Client: The target is ribosomal silencing factor RsfS from Gammaproteobacteria: MAISADTTLLELASTALDDGKAKDMVTLDVRALTTVTDHMLICSGTSQRHVKSLAENLVKTCKDAGYQPSGIEGLDEGEWVLVDLGGVVAHVMQPQARAFYQLEKLWSMGPSSMDDSQADDAEIQE

The starting antibody Fv, numbered sequentially along each chain, is: VH: QVQLQQSGPRLVRPSQTLSLTCAISGDSVSTELMAWSWIRQSPSRGLEWLGRTFYNKEWVNDYAVSVKSRITVNPDTSRNQFTLQLNSVTPEDTALYYCARGIVKTNEFDIWGQGTLVTVSS VL: QSALTQPASVSGSPGQSITISCTGTSSDSRASSDISWYQQHPDKAPKVLLYEDSKRPSGVSSRFSGSKSGNTASLTISGLQAEDQADYHCSSFYFFVGLVFGGGTKLTVL

Consultant: Every structure and binding effect here is computed rather than measured, reflecting how a prediction judges the interface.

Client: The first mutant combines heavy-chain K105F and light-chain D28T. What do the original residues touch?

Consultant: Heavy-chain Lys105 hydrogen-bonds to the target's Arg31 backbone and lies along Ala32 to Thr35. Light-chain Asp28 sits near the like-charged target Glu73. With both swaps, the modelled interaction gets much weaker, so the starting design remains the current lead. No reliable pose emerges. Losing the lysine's hydrogen bond may contribute, but the two effects cannot be separated.

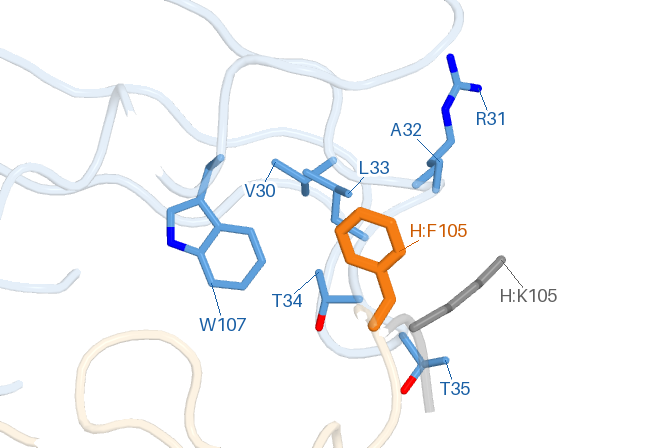
Heavy-chain K105F is overlaid on the earlier pose beside target Arg31 to Thr35, with the old side chain gray, the new one orange and target residues blue. These views use one predicted model apiece and draw its polar contacts as dashes; the text counts only contacts that most of the models share.

Client: What about light-chain S29I with F96Y?

Consultant: Light-chain Ser29 touches target Gly71 and makes a backbone hydrogen bond to Glu73, while light-chain Phe96 rests against target Glu73, Trp80 and Leu82. The modelled interaction gets stronger, and this mutant becomes the current lead. Ile29 has no steady contact, but Tyr96 keeps the ring's partners and adds a hydrogen bond to the target's Trp80 backbone. Light-chain Arg30 also reaches target Asp84, and light-chain Phe95 trades target Leu82 for Thr34. The new hydroxyl plausibly helps, though neither swap is isolated.

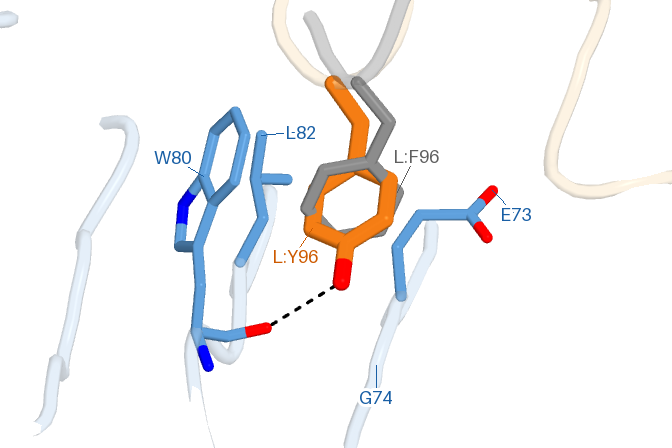
Light-chain F96Y is shown with target Glu73, Trp80 and Leu82.

Client: How do light-chain R30S and Y96L fare together?

Consultant: Light-chain Arg30 touches target Ser70 and forms a salt bridge with Asp84; light-chain Tyr96 has the contacts just described. Replacing both leaves a far weaker modelled interaction, and neither swap is kept. Ser30 loses steady contact, and Leu96 retains target Glu73 and Leu82 but lets go of Trp80. Those losses probably outweigh new contacts with target Val36 and a hydrogen bond from light-chain Tyr94 to target Asp84.

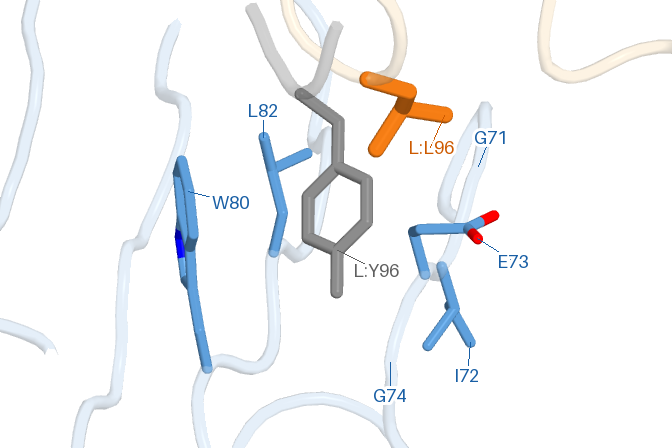
Light-chain Y96L appears beside target Glu73, Trp80 and Leu82.

Client: And heavy-chain K105S alone?

Consultant: In the current lead, this CDR-H3 lysine bonds to the target's Arg31 backbone and runs along Leu33, Thr34 and Thr35. The modelled interaction weakens sharply, so lysine stays. The mutant cannot be placed with confidence. Serine can donate a hydrogen bond, but is probably too short to reach that backbone or cover the loop.

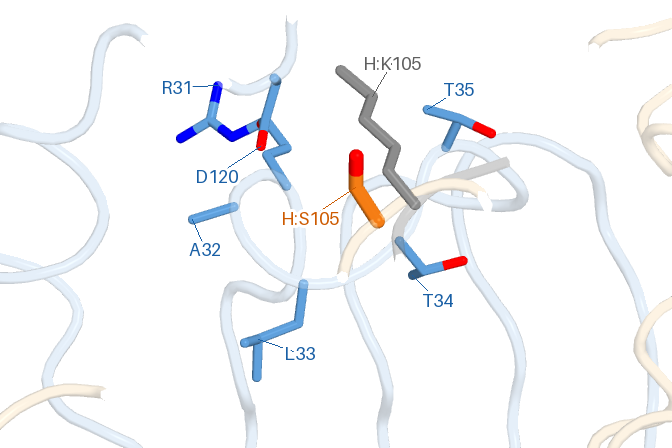
Heavy-chain K105S is drawn with target Arg31 to Thr35.

Client: What happens with light-chain S32I and F95T?

Consultant: Light-chain Ser32 only grazes target Val36 and Asp84, whereas light-chain Phe95 nestles among target Thr34, Val36, Thr37, Met40, Val89 and Trp107. The pair makes the modelled interaction much weaker and is dropped. There is no dependable pose to inspect. A small, polar threonine would likely underfill that largely hydrophobic pocket, although the isoleucine could also matter.

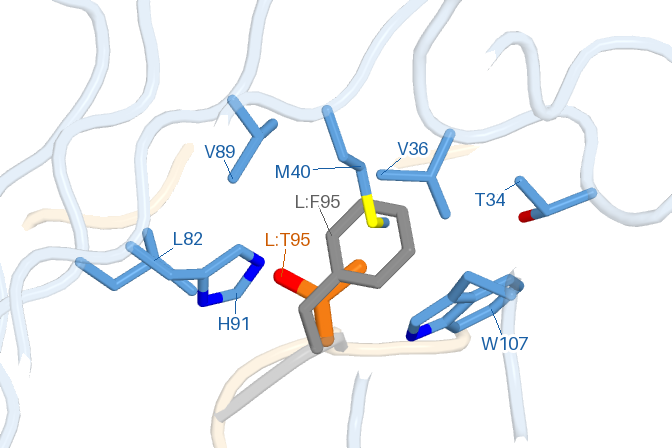
Light-chain F95T is shown among target Val36, Met40, Val89 and Trp107.

Client: Does heavy-chain T106L change anything?

Consultant: Heavy-chain Thr106 just brushes target Thr35. The modelled interaction stays about the same, and the current lead stands. Leucine finds no steady partner, suggesting a peripheral position. On the light chain, Asp34 gains target Val36, Asp28 is no longer near target Glu73, and Arg30 loses its salt bridge with target Asp84. These shifts may cancel, or each may matter little.

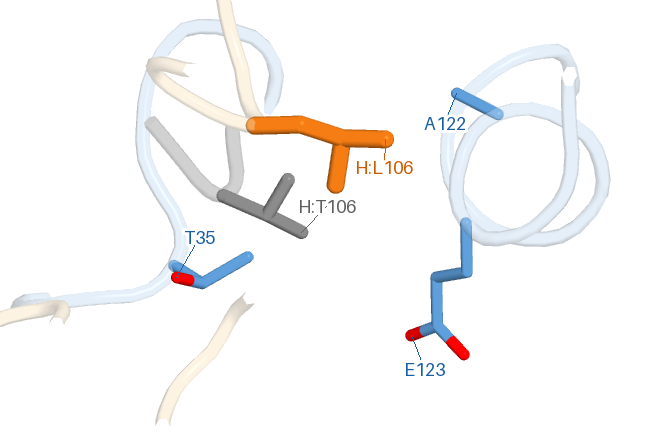
Heavy-chain T106L appears with target Thr35, Ala122 and Glu123.

Client: What does light-chain F95W do?

Consultant: Light-chain Phe95 occupies the target pocket around Val36, Met40, Val89 and Trp107. With tryptophan the modelled interaction gets weaker, so phenylalanine is retained. The larger ring stays in the pocket, gaining target Leu82 and losing Thr34. Farther away, heavy-chain Asn56 loses its hydrogen bond to the target's Ser108 backbone, and heavy-chain Lys68 leaves target Tyr101. The extra bulk may nudge the whole antibody out of its favored fit.

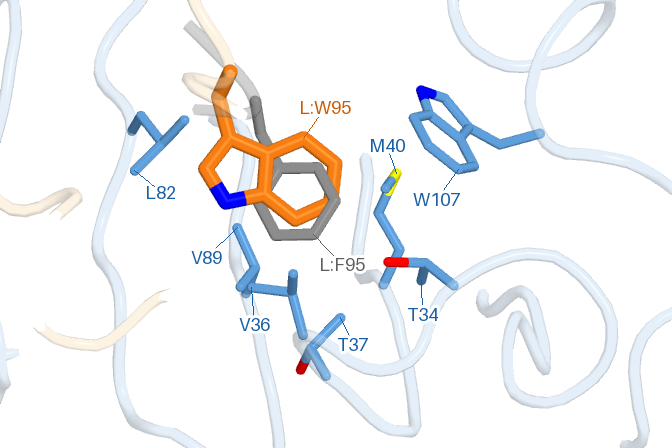
Light-chain F95W is drawn among target Val36, Met40, Leu82, Val89 and Trp107.

Client: How about light-chain S32T plus S33V?

Consultant: Both serines skim target Val36, and light-chain Ser32 also skims target Asp84. The modelled interaction is essentially unchanged, and the swaps are not carried forward. Thr32 makes no lasting contact, while Val33 still only brushes target Val36. These side chains seem too marginal for modest added bulk to count.

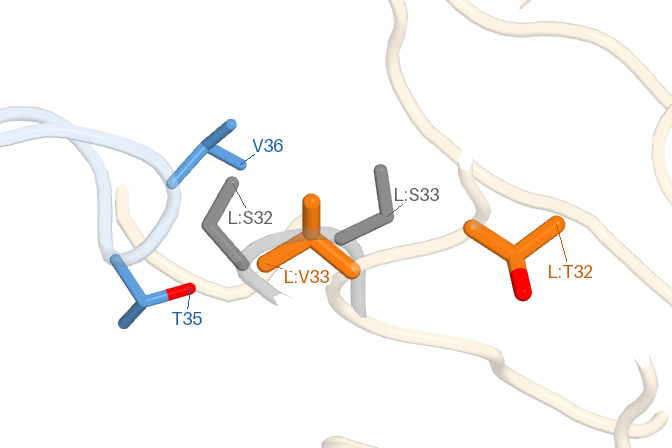
Light-chain S32T and S33V appear near target Thr35 and Val36, with the old binder overlaid on the new pose.

Client: What comes of heavy-chain K105D?

Consultant: The lysine offers a hydrogen bond to the target's Arg31 backbone and a long side chain to Leu33 through Thr35. A much weaker modelled interaction results, leaving the current lead in place. No trustworthy pose is found. Aspartate is short and negatively charged, so it presumably replaces neither the reach nor the donor group.

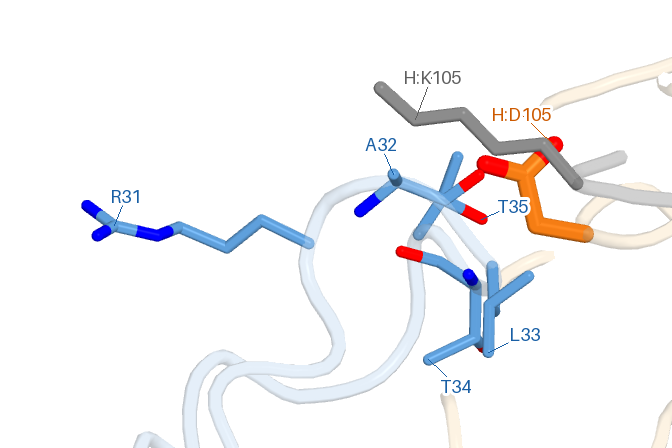
Heavy-chain K105D is overlaid on the earlier pose next to target Arg31 to Thr35.

Client: And heavy-chain K105T?

Consultant: This replaces the same lysine along the target loop from Arg31 to Thr35. Again the modelled interaction gets far weaker, and the swap is discarded. The placement is uncertain, but threonine's short, branched side chain probably shares serine's lack of reach.

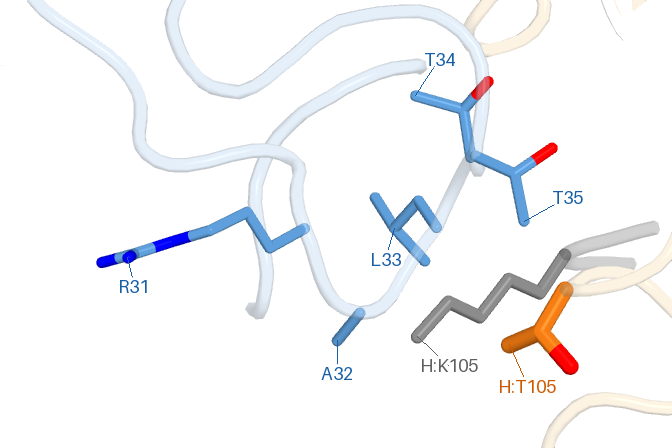
Heavy-chain K105T is superimposed on the earlier pose alongside target Arg31 to Thr35.

Client: What if light-chain S33F accompanies F95Y?

Consultant: Light-chain Ser33 has only glancing contact with target Val36, while light-chain Phe95 fills the hydrophobic pocket. Together the swaps greatly weaken the modelled interaction, so both are left behind. Without a credible pose, the cause is open: burying a tyrosine hydroxyl could be costly, or the new ring at light-chain position 33 could crowd the edge.

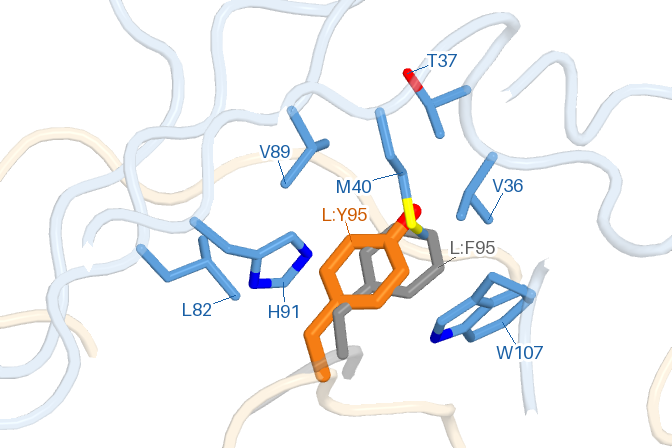
Light-chain F95Y is shown with target Val36, Met40, Val89 and Trp107.

Client: How does heavy-chain N56Y with light-chain D34F turn out?

Consultant: Heavy-chain Asn56 hydrogen-bonds to the target's Ser108 backbone, and light-chain Asp34 to target Thr35. The modelled interaction comes out weaker, and the current lead holds. Tyr56 touches target Leu33 and Met109, Phe34 leans on target Thr35, and heavy-chain Glu58 gains target Met109. Both hydrogen bonds disappear, and the added packing apparently does not make up for them.

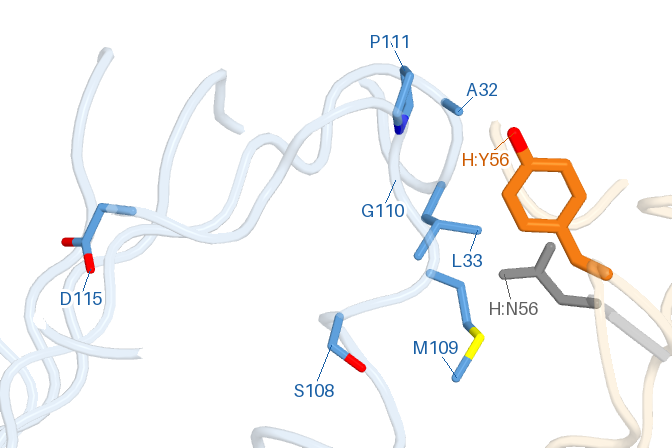
Heavy-chain N56Y appears beside target Leu33, Ser108 and Met109.

Client: What about heavy-chain E32D and light-chain S33G?

Consultant: Heavy-chain Glu32 has no consistent target partner, and light-chain Ser33 scarcely meets target Val36. This mutant has a stronger modelled interaction and takes over as the current lead. Heavy-chain Asp32 still lacks a partner and light-chain Gly33 still just grazes target Val36, so the contacts do not explain the gain.

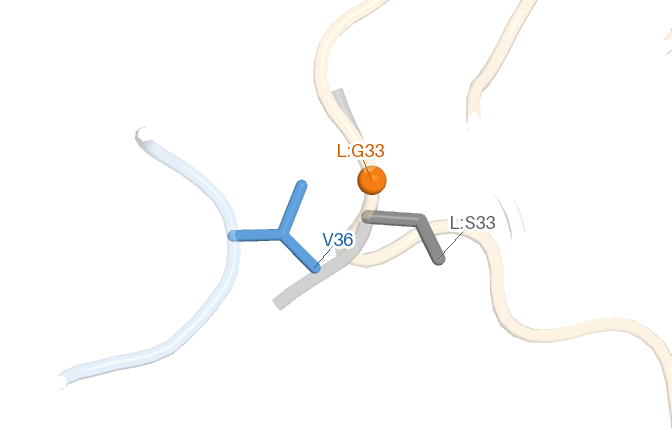
Light-chain S33G is drawn next to target Val36.

Client: What follows from light-chain R30Q with Y96I?

Consultant: Light-chain Arg30 now forms its salt bridge with target Glu73. Light-chain Tyr96 still touches target Glu73, Trp80 and Leu82 and bonds to the Trp80 backbone. The modelled interaction weakens, and neither swap is adopted. Gln30 has no stable contact, while Ile96 keeps the packing partners without the hydrogen bond. Light-chain Phe95 also shifts from target Thr34 to Leu82. Either lost polar link could be responsible.

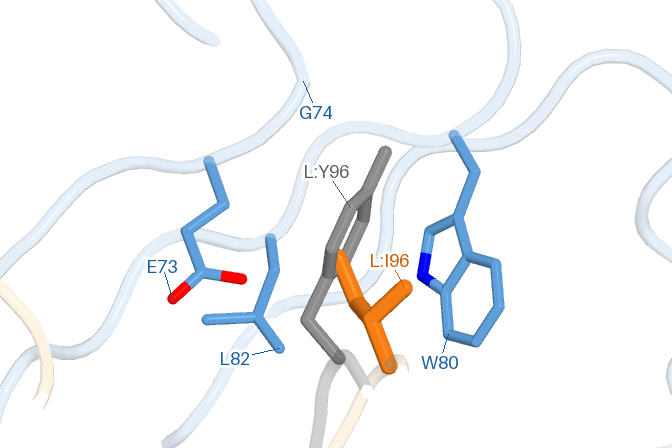
Light-chain Y96I is shown against target Glu73, Trp80 and Leu82.

Client: And light-chain F93Y by itself?

Consultant: Light-chain Phe93 lies against target Trp107. Tyrosine makes the modelled interaction stronger and joins the current lead. Its ring keeps the same partner, with no new hydrogen bond to the target evident. The gain belongs to this swap, though the contacts do not reveal why the hydroxyl helps.

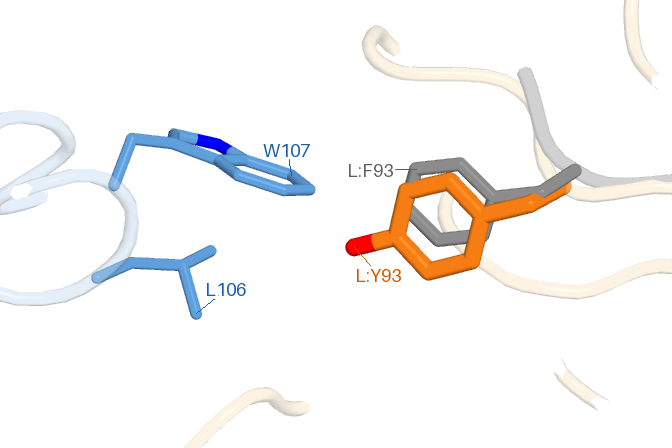
Light-chain F93Y appears with target Leu106 and Trp107.

Client: How do heavy-chain K57Y and light-chain Y96F compare with that design?

Consultant: Heavy-chain Lys57 touches target Ser113 and hydrogen-bonds to its backbone; light-chain Tyr96 does likewise with target Trp80. The modelled interaction gets weaker, so the current lead is kept. Tyr57 lies against target Met109 and Gly110 instead, and Phe96 retains target Glu73, Trp80 and Leu82. Each swap removes a bond to the target backbone, a likely cost that cannot be divided between them.

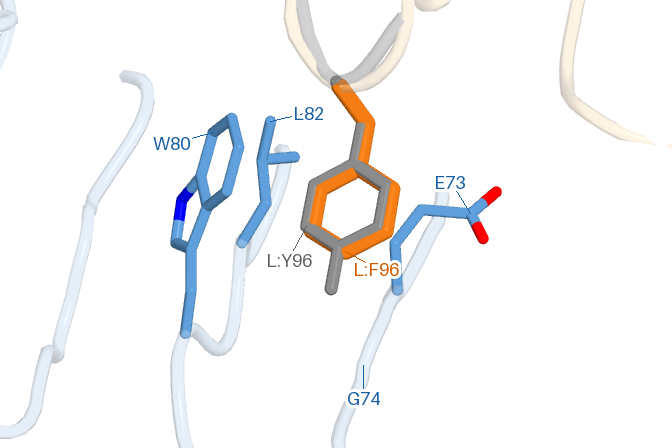
Light-chain Y96F is drawn beside target Glu73, Trp80 and Leu82.

Client: Which design is best overall?

Consultant: It carries heavy-chain E32D and light-chain S29I, S33G, F93Y and F96Y. Its modelled interaction is much stronger than the starting design's, and its interface is confidently predicted.

Its sequence is: VH: QVQLQQSGPRLVRPSQTLSLTCAISGDSVSTDLMAWSWIRQSPSRGLEWLGRTFYNKEWVNDYAVSVKSRITVNPDTSRNQFTLQLNSVTPEDTALYYCARGIVKTNEFDIWGQGTLVTVSS VL: QSALTQPASVSGSPGQSITISCTGTSSDIRASGDISWYQQHPDKAPKVLLYEDSKRPSGVSSRFSGSKSGNTASLTISGLQAEDQADYHCSSYYFYVGLVFGGGTKLTVL

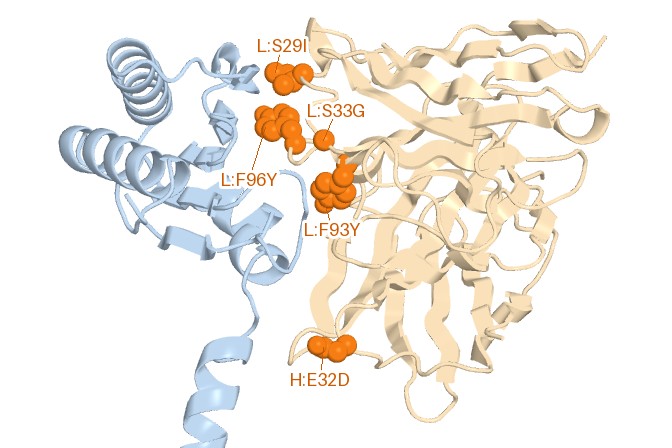
The final complex shows the target in pale blue and the binder in pale orange, with side chains that differ from the start as orange spheres.

Client: So what does this target want from a binder?

Consultant: The predictions favor lysine at heavy-chain 105, long enough to follow the target's Arg31 to Thr35 loop and bond to its backbone. They also favor a particular set of aromatics in CDR-L3. Light-chain Phe95 fits the hydrophobic pocket around target Val36, Met40 and Val89. Light-chain Tyr93 is preferred to phenylalanine against target Trp107. Light-chain Tyr96 combines ring packing with a bond to the target's Trp80 backbone, although every swap there comes paired with another.

Around these, the favored design keeps polar links from heavy-chain Asn56 and Lys57 to the target backbone, and from light-chain Asp34 to target Thr35. Light-chain Arg30 pairs with target Asp84, but that bridge shifts or vanishes without a clear penalty. Heavy-chain Phe54, Val60 and Asp62 cover target Leu106, though no mutant tests them.

The predictions argue against short or acidic residues at heavy-chain 105 and tryptophan at light-chain 95. Paired swaps also caution against polar groups in that pocket and against trading hydrogen bonds for hydrophobic bulk. Modestly larger side chains at heavy-chain 106 or light-chain 32 and 33 bring no predicted gain.